Nanobody design against the beta-barrel assembly-enhancing protease of Methylobacterium oxalidis

Target sequence: MTLTRLKKPDAALSEFRRAAELEPDGARYAYVLAVALNSSGQGDQAMAVLKEGLARHPGDRDILSALIAFNRAVGDNGSALAYAERLAAIMPDDRNLATLIQQLREAMPK

Starting nanobody, numbered sequentially along the chain: QVKLQESGGGLVQPGESLTLSCAVSVRLGSFDILGWYRQAPGKQREMVASITSGGGTYYLDSVKGRFTVSRDNTKNTVKLQMNSLKPEDTAIYYCNALRVISGRIYDYWGQGTQVTVSS

Computed backbone of the complex, before any changes:
Amino acid sequence: MTLTRLKKPDAALSEFRRAAELEPDGARYAYVLAVALNSSGQGDQAMAVLKEGLARHPGDRDILSALIAFNRAVGDNGSALAYAERLAAIMPDDRNLATLIQQLREAMPK
Amino acid sequence: QVKLQESGGGLVQPGESLTLSCAVSVRLGSFDILGWYRQAPGKQREMVASITSGGGTYYLDSVKGRFTVSRDNTKNTVKLQMNSLKPEDTAIYYCNALRVISGRIYDYWGQGTQVTVSS
Repeated sequence: MTLTRLKKPDAALSEFRRAAELEPDGARYAYVLAVALNSSGQGDQAMAVLKEGLARHPGDRDILSALIAFNRAVGDNGSALAYAERLAAIMPDDRNLATLIQQLREAMPK
Repeated sequence: QVKLQESGGGLVQPGESLTLSCAVSVRLGSFDILGWYRQAPGKQREMVASITSGGGTYYLDSVKGRFTVSRDNTKNTVKLQMNSLKPEDTAIYYCNALRVISGRIYDYWGQGTQVTVSS
């Protein structure tokens, strides 16, 4: 584990995007690319990458978790809740997730 | 053990400004999203502003152009500059930090600071 200090975000994003394109079934590559896009201020692209990755990997916990977080960050509690309920079906004993779902439901209009 | 502590709230007149600050006990880079929420009496808590690790910002429509969220990674602080304050902005303001680690979501909240804009 040696490649940790990338200081050129545009070059790092290009390499992550290429890796995601070459191995489109790789849920890890989609997640890593989305994190990198978000870290560079490209949140809309990060969201698109996550949605495409989820279509290929409908039960991937990392992708679902990132979609929950990013949708809540933009104030879209409805989408965040929908993804959180999907993740809860996979991880029914996660108490942090259960608490988050309750908070999202309470933030929703009736 | 992550701790968030808000400061800078108070009583102001309409049209005045306040700066809220949130001291975070760990590096801000540990979080994917940092932000501010508010809850007025009898209302649900709502997102006011958020900032991502890459500097992207998002705002509640009613505060766009008046509020600015920022982060100072050196001081481990998140700030909310609130300009042109209105009575409708009266609420308890909460600092929030969120991170995703290995498919788990960790959500941290401050205790809140009161902002009151007189009517």

All structures and outcomes here are unverified predictions, computed rather than measured.

Variant 1. With Y58F, predicted affinity for the target was far lower than that of the starting design, which remained the parent. The binder's Y58, in CDR2, had rested against target V74, whereas the variant could not be placed reliably on the target. Only a hydroxyl was removed, and it had no modelled hydrogen bond to the target, so the contacts do not explain the loss.

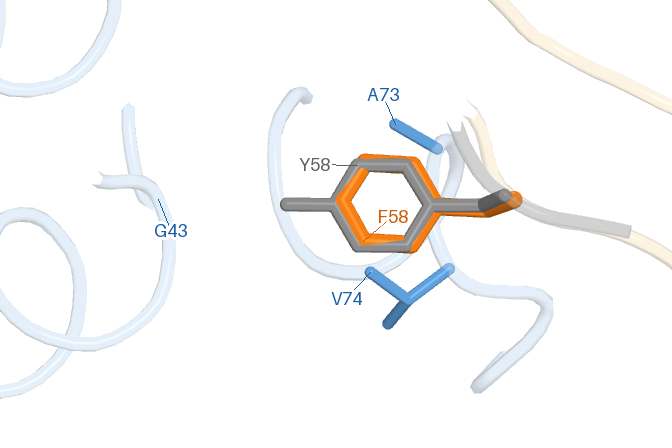
Y58F near target G43, A73 and V74, with the old side chain gray, the new one orange and target residues blue. In every panel, a dashed line is a polar contact in that particular model; the text goes by what most predictions agree on, which may be fewer bonds.

Variant 2. After F31T, the binder was predicted to bind much more tightly, and this became the parent. In CDR1, F31 had made no consistent contact, while the smaller threonine packed against target V35. Binder M47, V100 and I105 also gained packing on target A73, Y31 and A69 respectively, although binder Q44 stopped packing on target E106. Removing an unengaged aromatic ring may have let the whole binding face settle better against the helices.

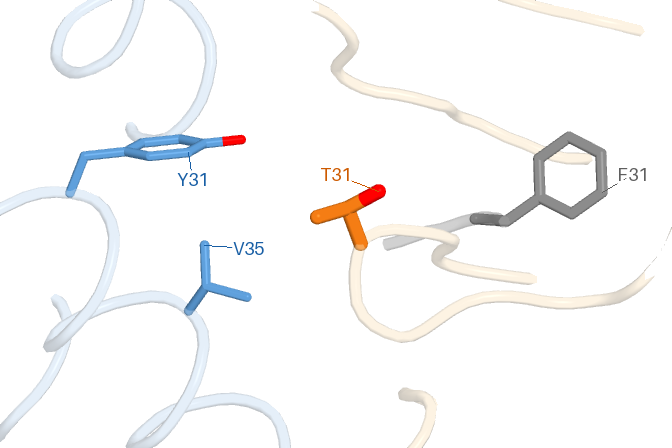
F31T near target Y31 and V35, with the old binder laid onto the new pose.

Variant 3. With G103D, modelled binding appeared unaffected, and the parent was retained. The CDR3 glycine had hydrogen-bonded through its backbone to target D62 and S65. Aspartate kept both bonds, packed against target R61 and M91, and formed a salt bridge with R61, but it also sat near the like charge of D62. Elsewhere, binder S102 gained a hydrogen bond to target D62, binder I105 shifted from target A69 to S65, and binder V100 left target Y31. Gains and costs plausibly cancelled.

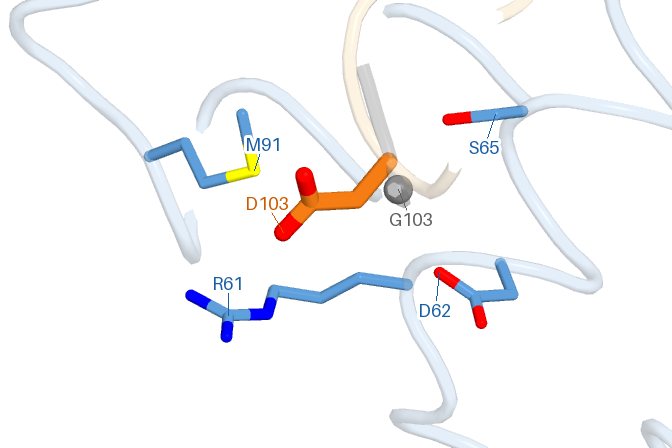
G103D with target R61, D62, S65 and M91.

Variant 4. The I33V+I105V mutant was expected to bind more avidly than the parent, and both swaps were carried forward. Each removed one carbon from a branched hydrophobic side chain. In CDR1, V33 kept target A69 and A73 but gave up F70. In CDR3, V105 kept target I68 and L100 and exchanged A69 for S65. Binder M47 lost its packing on target A73. Shorter side chains may fit this helical surface more closely, though the variant could not apportion the gain.

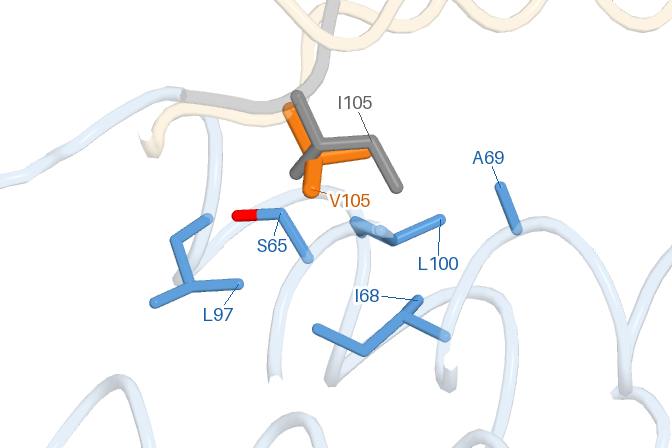
I105V with target S65, I68, A69, L97 and L100.

Variant 5. The Y58S variant was predicted to bind the target worse than the parent and was dropped. Tyrosine had lain against target V74 and G75, whereas serine only grazed A73 and V74. A short polar side chain presumably could not replace the ring's packing surface.

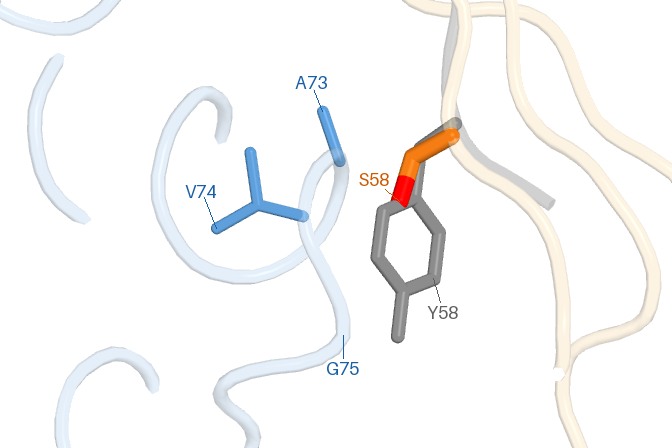
Y58S with target A73, V74 and G75.

Variant 6. Following T52L, predicted affinity increased, giving a new parent. In CDR2, threonine had only brushed target N38, and leucine reached N38, F70 and A73 just as lightly. Firmer changes lay elsewhere: binder M47 packed on target A73 again, and the backbone of binder R104 gained a hydrogen bond to target S65. The benefit may therefore have come partly from how the binder was seated.

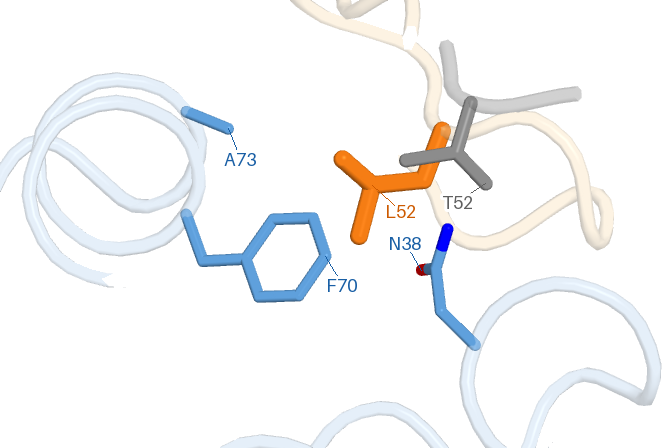
T52L with target N38, F70 and A73.

Variant 7. For G103S, computed affinity was lower than the parent's, and the swap was not kept. Serine preserved glycine's backbone bonds to target D62 and S65, added another hydrogen bond to D62 and packed on target R61. Binder M47 also reached target G75, but the bond from binder R104 to target S65 disappeared. Even a small side chain may disturb this stretch of CDR3, and serine lacked the salt bridge that could have compensated with aspartate.

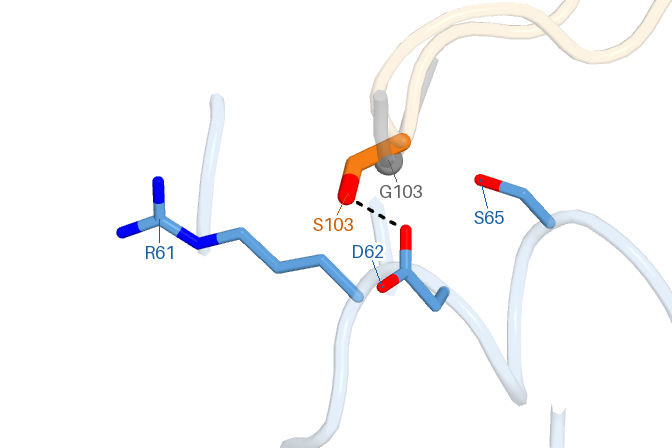
G103S with target R61, D62 and S65.

Variant 8. After G103V, the binder was expected to bind far more loosely, so the parent stood. Valine packed against target R61, D62 and M91 but lost both of glycine's backbone hydrogen bonds. The neighbouring bond from binder R104 to target S65 went too, and binder M47 moved from target A73 to G75. A side chain that branches close to the backbone probably prevented the loop from presenting its polar groups to the helix.

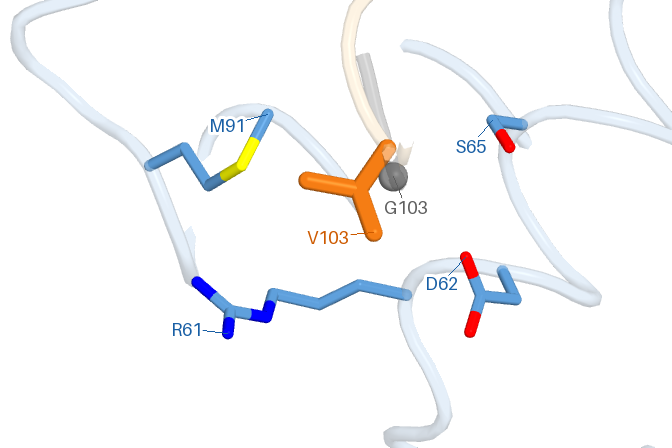
G103V with target R61, D62, S65 and M91.

Variant 9. In the presence of G54F+S102T, modelled binding appeared greatly diminished, and neither swap was retained. In CDR2, G54 had skimmed target N38, S39 and G41, and phenylalanine packed on S39. In CDR3, serine and threonine alike made only marginal contact with target D62. These contacts do not account for the drop. Losing glycine's flexibility could have strained CDR2, but neither swap was tested alone.

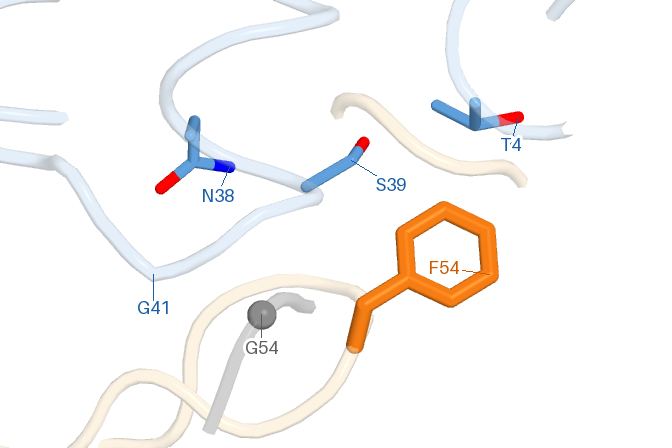
G54F with target T4, N38, S39 and G41.

Variant 10. The S50L mutant was expected to bind much less avidly than the parent and was set aside. The CDR2 serine had both packed on target A73 and hydrogen-bonded to its backbone. With leucine, no dependable pose emerged. Leucine has no hydroxyl to make that bond, and its bulk may not fit so near the helix.

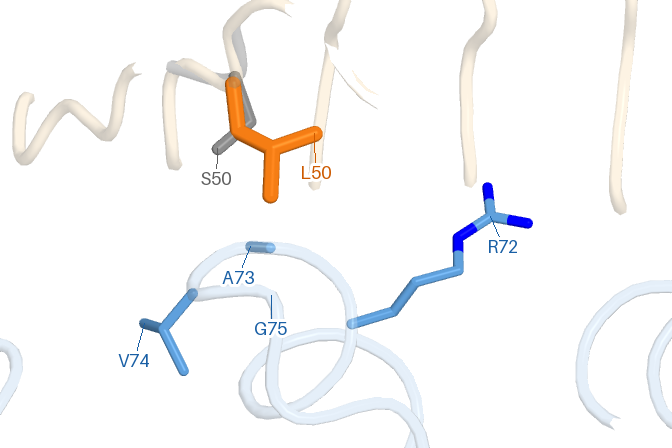
S50L near target R72, A73, V74 and G75, with the variant laid onto the earlier design's pose.

Variant 11. The L52S+L98K variant was predicted to bind far worse, leaving the parent unchanged. Binder L52 had lightly touched target N38, F70 and A73, and L98 in CDR3 had packed against target A69 and R72. The variant's position on the target was uncertain. Lysine would bring a positive charge beside R72, a plausible penalty, but the loss of leucine at 52 may also have mattered.

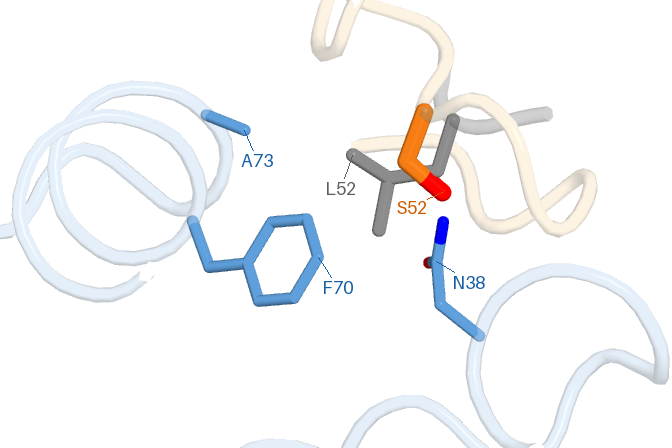
L52S near target N38, F70 and A73, with the variant laid onto the earlier design's pose.

Variant 12. With V33I, predicted affinity was lower than the parent's, so valine stayed. Isoleucine added target F70 to the contacts with A69 and A73, while binder R104 lost its backbone bond to target S65. The extra carbon may have held the binder slightly away from the helix. This reversal also suggested that I33V had contributed to the gain in variant 4.

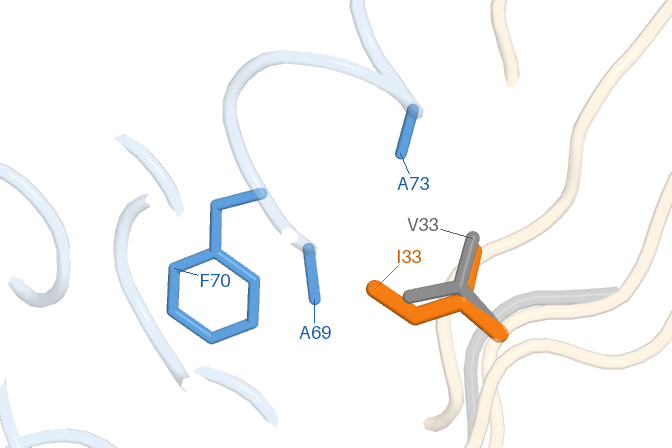
V33I with target A69, F70 and A73.

Variant 13. After G103N, the binder was predicted to bind more loosely, and glycine was kept. Asparagine maintained the backbone bonds to target D62 and S65 and packed on target R61 and D62. As with serine, binder M47 gained target G75 and binder R104 lost its bond to target S65. Asparagine resembles aspartate without the charge, supporting the idea that the salt bridge had offset the cost of a side chain, although aspartate was tried in an earlier parent.

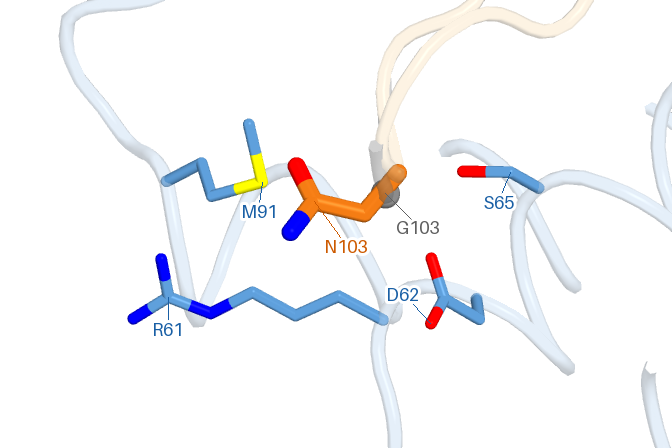
G103N with target R61, D62, S65 and M91.

Variant 14. With T31L+V105I, modelled binding appeared diminished, and the parent was retained. Leucine at 31 lost threonine's packing on target V35, while isoleucine at 105 kept target I68 and L100 but lost S65. Binder Q44 gained packing on target A107 and a bond to the M108 backbone. However, binder M47 left target A73, and binder R104 lost its bond to target S65. Either enlarged side chain could have unsettled the fit.

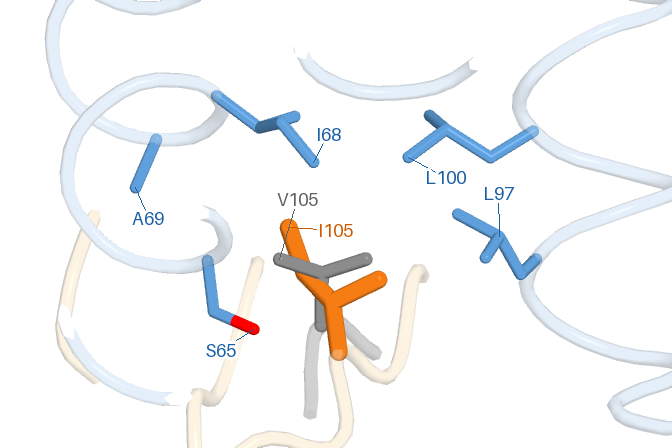
V105I with target S65, I68, A69, L97 and L100.

Variant 15. The S102D mutant was expected to bind about as well as the parent and was not adopted. Both serine and aspartate made only glancing contact with target D62. This CDR3 side chain probably engaged the target too little for the added negative charge to matter.

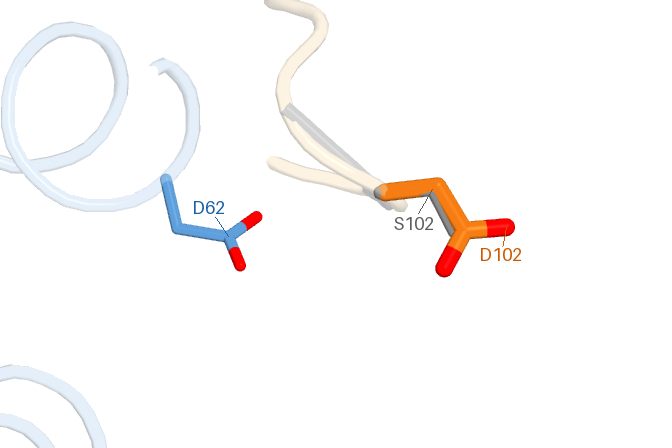
S102D beside target D62.

Variant 16. The Y58I variant was predicted to bind far worse than the parent and was discarded. Isoleucine packed on target V74 as tyrosine had, but binder M47 lost target A73 and binder R104 lost its bond to target S65. Together with the phenylalanine and serine results, this suggested that touching V74 was not enough and that the complete tyrosine side chain helped position the binder.

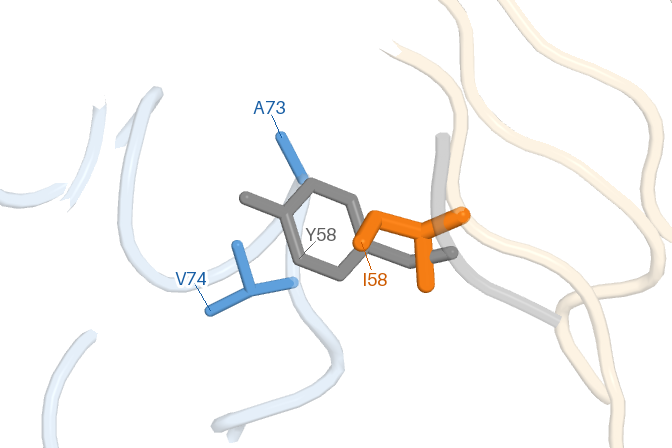
Y58I with target A73 and V74.

The best design overall was variant 6, carrying F31T+I33V+T52L+I105V. It had a confidently modelled interface and was predicted to bind far better than the starting nanobody.

Final sequence: QVKLQESGGGLVQPGESLTLSCAVSVRLGSTDVLGWYRQAPGKQREMVASILSGGGTYYLDSVKGRFTVSRDNTKNTVKLQMNSLKPEDTAIYYCNALRVISGRVYDYWGQGTQVTVSS

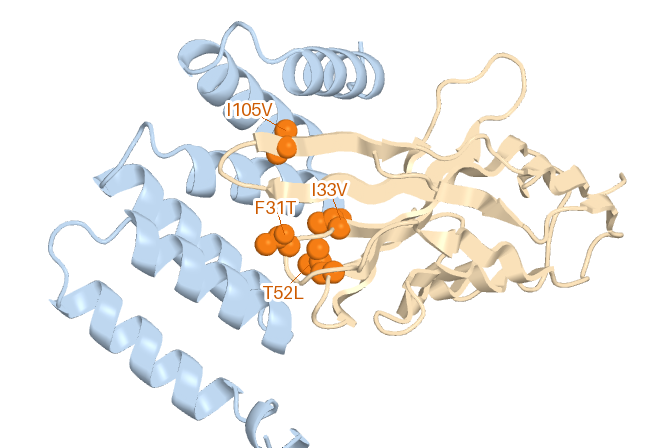
The final complex, with the target pale blue, the binder pale orange and side chains that differ from the start as orange spheres.

The predictions favor a close fit along the target's helical stretch from D62 to V74, made largely with compact side chains. On the binder, that means valine at 33 against target A69 and A73, valine at 105 against target S65, I68 and L100, and threonine at 31 against target V35. Binder L98 and V100 complete the packing, with leucine favored at 52 and tyrosine at 58.

The favored polar contacts are binder S50 to the target A73 backbone, and the backbone of binder G103 and R104 to target S65, with G103 also bonding to D62. In the final model, binder Y37, N96 and D107 converged on target R72, binder R104 paired with target D94, and binder S30 and S53 bonded to target N38, though none of these binder positions was varied.

The predictions disfavor extra bulk at binder positions 31, 33 and 50, replacing Y58, and uncharged side chains at 103, especially valine. Aspartate was tolerated at 102 or 103 without benefit. Phenylalanine at 54 and lysine at 98 are suspect, but each was tried only alongside another swap. Additional contacts are not favored when they come at the expense of the CDR3 backbone hydrogen bonds.